# A three-helix minibinder against nicotinate-nucleotide adenylyltransferase

Target, the Thiofilum enzyme (possibly one domain of it): MIGLLGGTFDPIHFGHLRIALEVADALDLEQVRFIPNRVPPHRRQPLASGAERLMMIQAAIQGESRFVADDRELRQDKTSYTVHTLQALHQEFPHQSWAFIIGVDAFLPLQSWFEWQNLFKLTHFIVVGRPGYALTNPSETAWFQPYLVDSVADLTRHSVGKVLPIGIQGLDISATQLRNMIAREQNPRYLTPDSVCAMIKAQQLYKNKV

Starting binder: NELYDEIIRLFAEFFEAFRKGEDEEKAEELYAKLFKAFNKVEESEWSKLMEKIRAFLRKLNAESSSSSSSQ

The site is mostly helical. One target stretch presents A51, E52, L54, M55, Q58, A59 and Q62, flanked by D71, L74 and R75. Another presents D194, S195, A198, M199, K201, A202 and Q203. Nothing here has been assayed, and all structures and effects on binding are computed.

Each round mutates the incumbent, the best design so far. Mutated positions belong to the binder, and the residues they touch belong to the target.

## The M55 and K201 surfaces

Round 1 changes F to V at position 35 and R to V at position 54. F35 lies against A51, E52, M55 and Q203, and R54 against V68. The predicted verdict is a large loss. The variant cannot be placed reliably on the target. Valine may be too short to span both target stretches, though either mutation could be responsible.

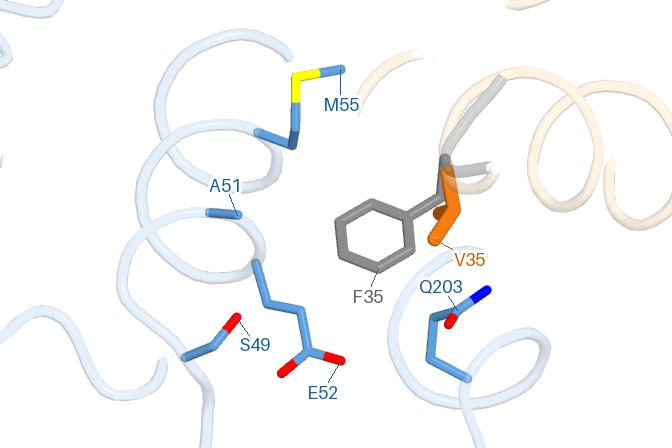
F to V at position 35, overlaid on the earlier pose near target A51, E52, M55 and Q203, with the old side chain gray, the new one orange and target residues blue. Each close-up shows one of several predicted models, with close polar atoms joined by dashes; a bond that most other predictions lack is treated as absent in the text.

Round 2 changes E to L at position 28 and E to K at position 43. E28 contacts A198 and A202 and forms a salt bridge with K201, while E43 grazes the target's R38, L74 and R75. The modelled consequence for complex formation is a gain, and both mutations are kept. L28 covers the same three residues, binder E24 takes over the salt bridge, and K43 brushes D71, L74 and R75. Leucine probably suits the two alanines better than a carboxylate does.

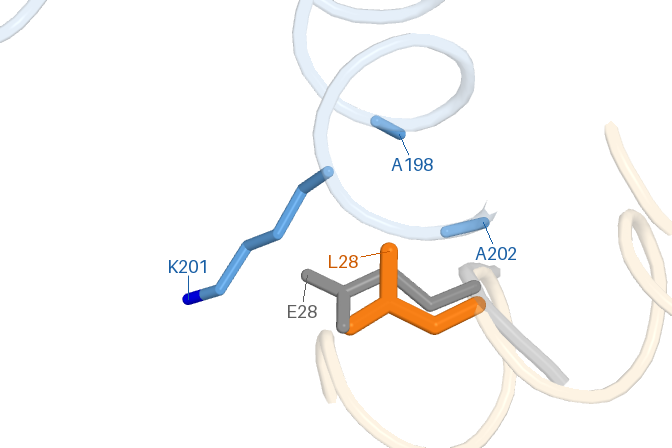
E to L at position 28, with target A198, K201 and A202.

## The D194 edge and the Q58–Q62 ridge

Round 3 changes F to H at position 18 and R to N at position 54. F18 rests on D194, S195 and A198, and R54 on V68. With these mutations, binding would probably be badly compromised. N54 adds a hydrogen bond to Q58, but H18 gives up A198 and binder F35 slips off M55. The lost nonpolar packing may outweigh the new bond.

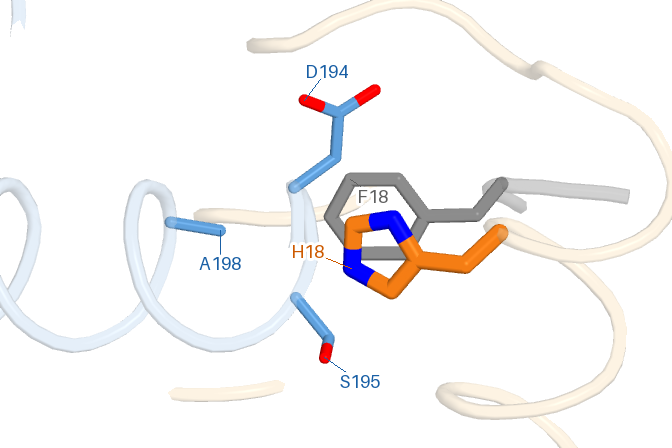
F to H at position 18, with target D194, S195 and A198.

Round 4 changes N to W at position 39, which skims A51, and L to F at position 57, which meets Q62. Compared with the incumbent, the pair produces much looser predicted binding. W39 still only skims A51 and F57 still meets Q62, so the contacts offer little explanation.

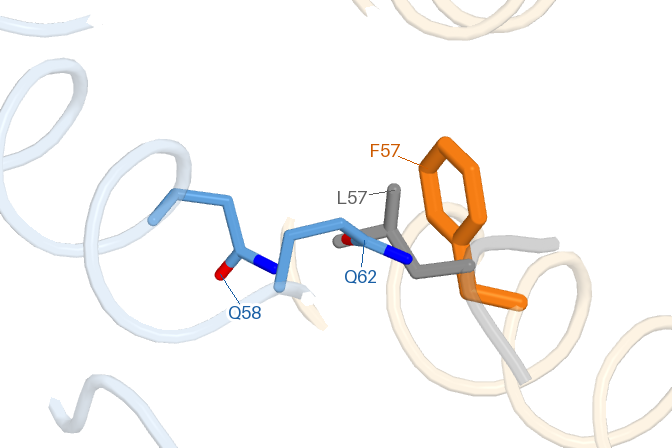
L to F at position 57, with target Q58 and Q62.

Round 5 changes E to W at position 24, the salt-bridge partner of K201, and L to F at position 28, over A198, K201 and A202. The computed result is a setback. W24 reaches D194, C197 and A198, but the salt bridge is gone and F28 misses A202. The rings seem a poor trade for a charge pair and a close fit.

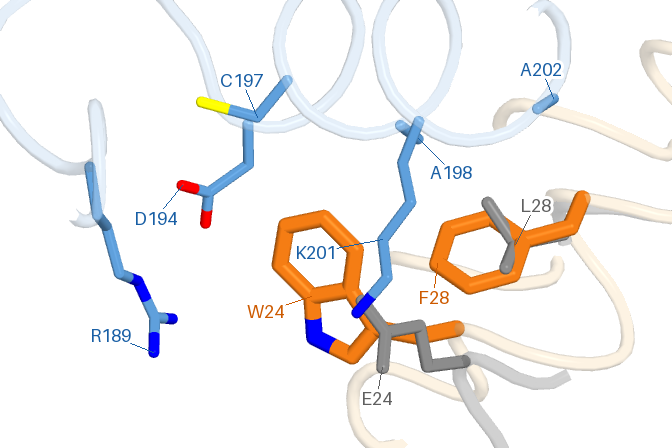
E to W at position 24 and L to F at position 28, with target D194, C197, A198, K201 and A202.

Round 6 changes F to Y at position 11 and F to A at position 18. F11 covers M55, Q58 and A59, and F18 covers D194, S195 and A198. The predicted verdict is roughly neutral, and the incumbent stays. Y11 leaves M55 and A59 and hydrogen-bonds to Q62 and the Q58 backbone, while A18 retains only S195. The new bonds may offset the lost packing, or neither change may matter much.

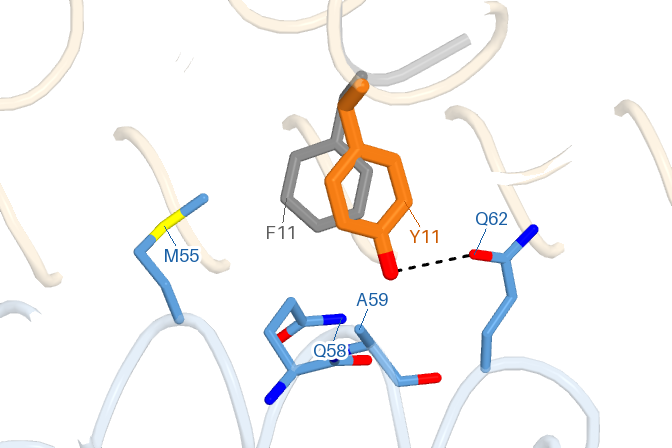
F to Y at position 11, with target M55, Q58, A59 and Q62.

Round 7 changes R to S at position 54, against V68, and N to Y at position 61, which hydrogen-bonds to the Q62 backbone. Complex formation is predicted to gain, and both mutations carry forward. S54 and the backbone of binder M50 each hydrogen-bond to Q58, and binder R58 settles against S65. Y61 has no stable partner here. A small side chain at 54 may let helix 3 sit closer, although serine's share of the gain is not isolated.

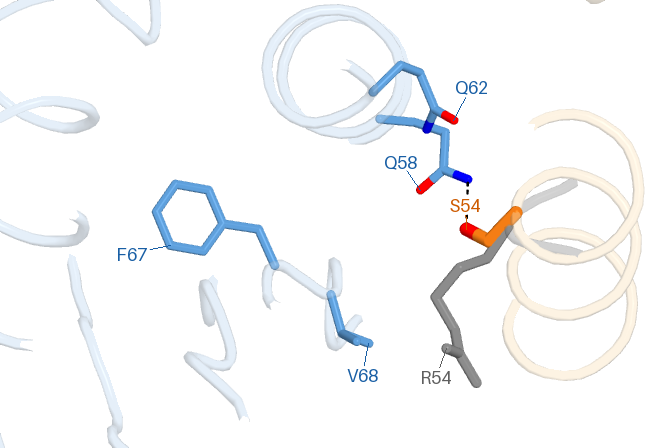
R to S at position 54, with target Q58, Q62, F67 and V68.

Round 8 changes F to H at position 18, over D194, S195 and A198, and E to Y at position 24, paired with K201. Binding would probably be severely weakened. No dependable binding position emerges. Adding polarity near A198 while removing a charge pair may undermine this end of the interface.

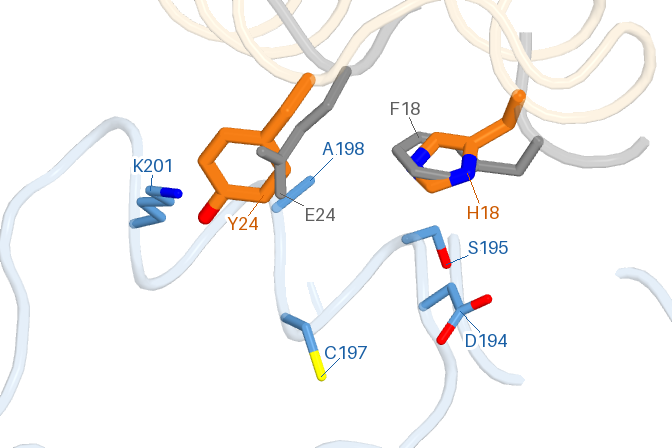
F to H at position 18 and E to Y at position 24, overlaid on the earlier pose near target D194, S195, A198 and K201.

## The nonpolar middle

Round 9 changes L to A at position 28, over A198, K201 and A202, and F to R at position 35, over A51, E52, M55 and Q203. Against the incumbent, the model expects far looser binding. It finds no convincing arrangement for the complex. Alanine presumably leaves a gap, and arginine brings charge to a largely nonpolar patch.

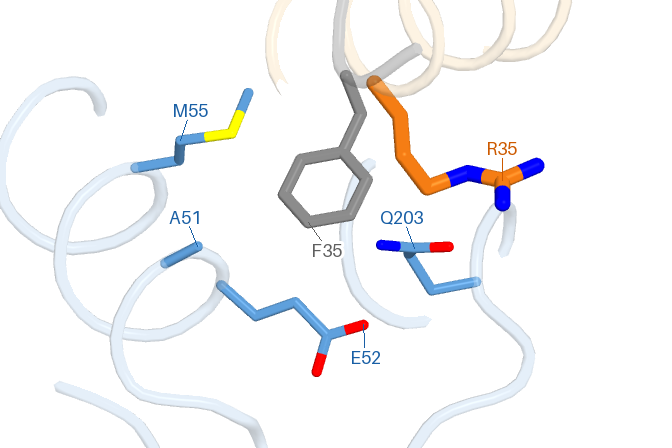
F to R at position 35, with target A51, E52, M55 and Q203.

Round 10 changes F to N at position 15, which lies on Q62, and F to M at position 35, with its partners A51, E52, M55 and Q203. The prediction is a major setback. M35 keeps those partners and N15 hydrogen-bonds to Q58 and Q62, but the contacts that binder M50 and R58 gained in round 7 disappear. Flexible or polar replacements may support the helices less well than rings do.

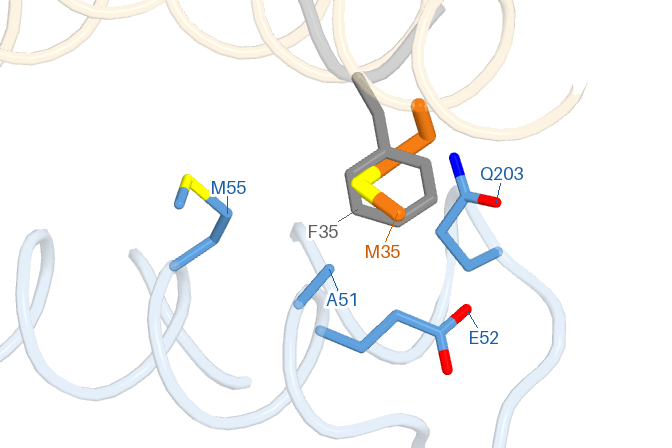
F to M at position 35, with target A51, E52, M55 and Q203.

Round 11 changes L to F at position 28, against A198, K201 and A202, and L to P at position 57, against Q62. The computed verdict is a heavy loss. F28 this time misses A198. P57 still touches Q62, but the backbone bond from binder M50 to Q58 breaks, plausibly because proline distorts helix 3.

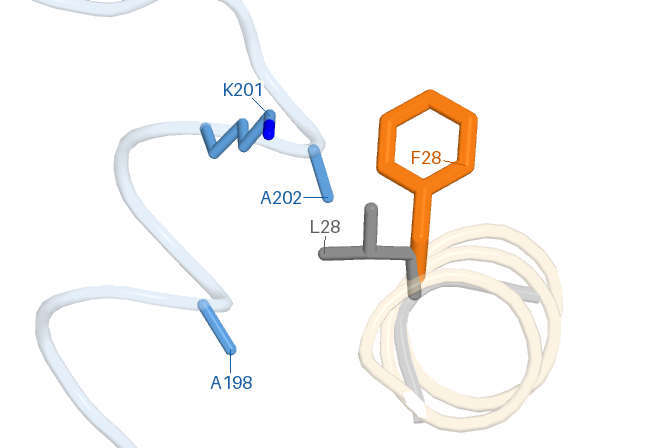
L to F at position 28, with target A198, K201 and A202.

Round 12 changes F to K at position 35, spanning A51, E52, M55 and Q203, and I to V at position 53, resting on Q58. Modelled complex formation suffers greatly. K35 forms a salt bridge with E52 and keeps Q203 but abandons A51 and M55, and V53 hardly reaches Q58. The charge pair apparently cannot make up for the lost packing.

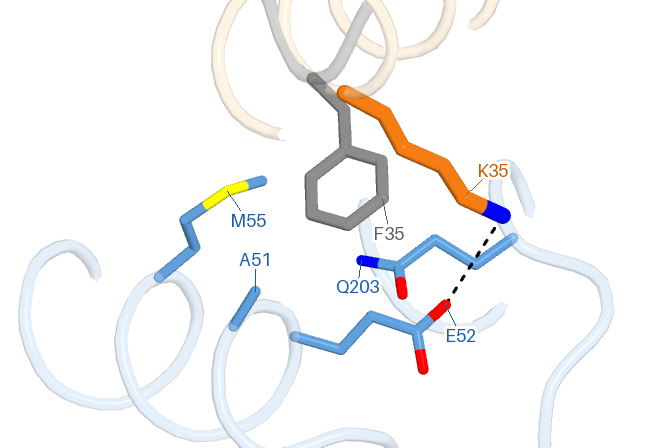
F to K at position 35, with target A51, E52, M55 and Q203.

## The A198–A202 face and the A51 patch

Round 13 changes F to K at position 14, on S195, A198 and M199, and L to E at position 28, on A198, K201 and A202. Binding would likely be gravely compromised. The variant has no trustworthy placement. Since the starting binder docks with E28, suspicion falls more on lysine at the nonpolar A198–M199 patch.

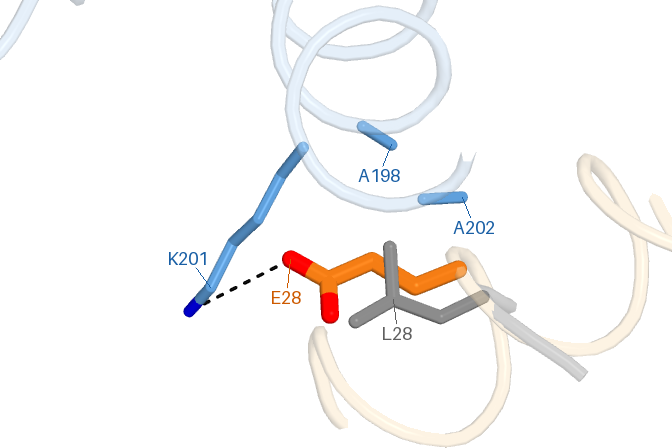
L to E at position 28, with target A198, K201 and A202.

Round 14 changes F to I at position 18, over D194, S195 and A198, and A to K at position 32, which has no lasting target contact. The pair produces tighter predicted binding and becomes the incumbent. I18 holds D194 and S195, K32 reaches A202, and binder F15 regains A59, a contact lost in round 7. I18 gives up A198 just as H18 does, so that contact looks dispensable. Staying nonpolar may matter more, though K32 could equally account for the gain.

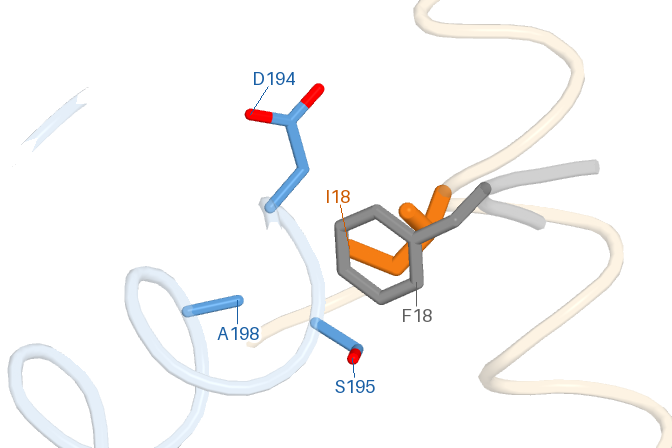
F to I at position 18, with target D194, S195 and A198.

Round 15 changes E to P at position 24, paired with K201, and F to K at position 38, on A51 and M55. The modelled result is a severe setback. P24 loses touch with the target, K38 keeps only M55, and binder W46 comes away from L54 and D71. Both the broken salt bridge and the charge beside M55 probably contribute.

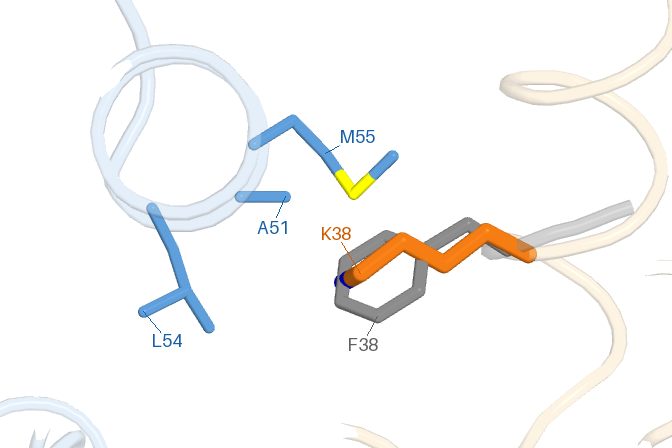
F to K at position 38, with target A51, L54 and M55.

Round 16 changes Y to W at position 31, on M55, M199, A202 and Q203, and F to R at position 35, on A51, E52, M55 and Q203. The predicted verdict is a large loss. The binder's position is left uncertain. Tryptophan may crowd the spot where the target stretches meet, while arginine removes a neighboring ring from M55.

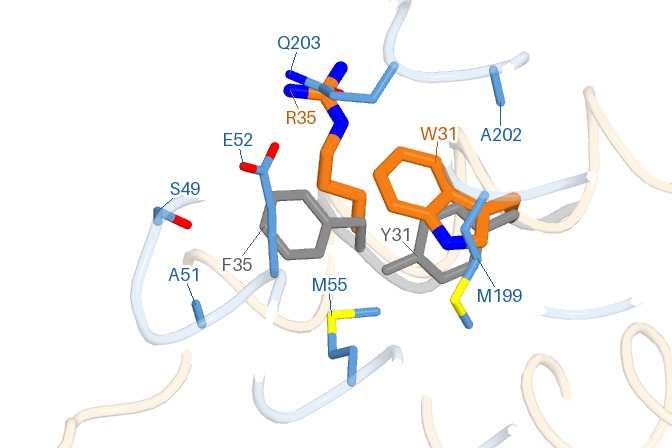
Y to W at position 31 and F to R at position 35, with target A51, E52, M55, M199, A202 and Q203.

## The whole interface

The best design comes from round 14 and carries I18, L28, K32, K43, S54 and Y61, the last now resting on target G63. Its interface is modelled with confidence, and its predicted binding is far better than the starting binder's.

Final binder: NELYDEIIRLFAEFFEAIRKGEDEEKALELYKKLFKAFNKVEKSEWSKLMEKISAFLRKLYAESSSSSSSQ

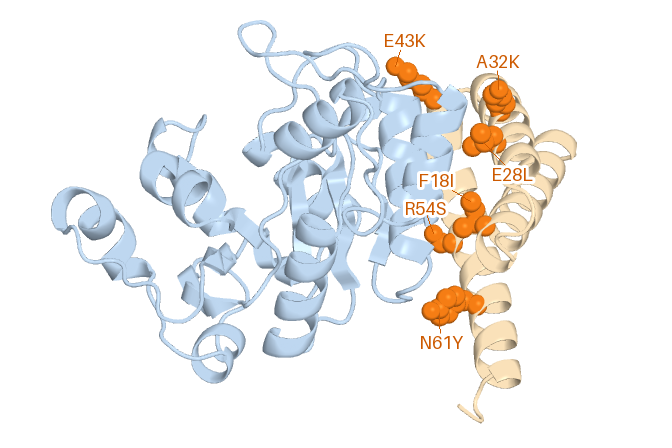
The final complex, with the target pale blue, the binder pale orange and side chains that differ from the start as orange spheres.

Because every mutation comes with a partner, preferences at single positions are inferences. The predictions favor a nonpolar center, with binder F11, Y31, L34, F35 and F38 around target M55, F14 on M199, F15 on A59, and W46 and M50 on L54. The case for F35 is strongest, since every variant replacing it fares far worse.

Toward the edges, they favor leucine at binder position 28 over the target's alanines, a nonpolar but not necessarily aromatic residue at 18, glutamate at 24 facing K201, and serine at 54 bonding to Q58. The lysines at 32 and 43 fit at the rim. They disfavor charge at 14, 35 or 38, histidine at 18, a ring or alanine at 28, proline in the contact helices, and, in most cases, trading nonpolar packing for a new polar bond.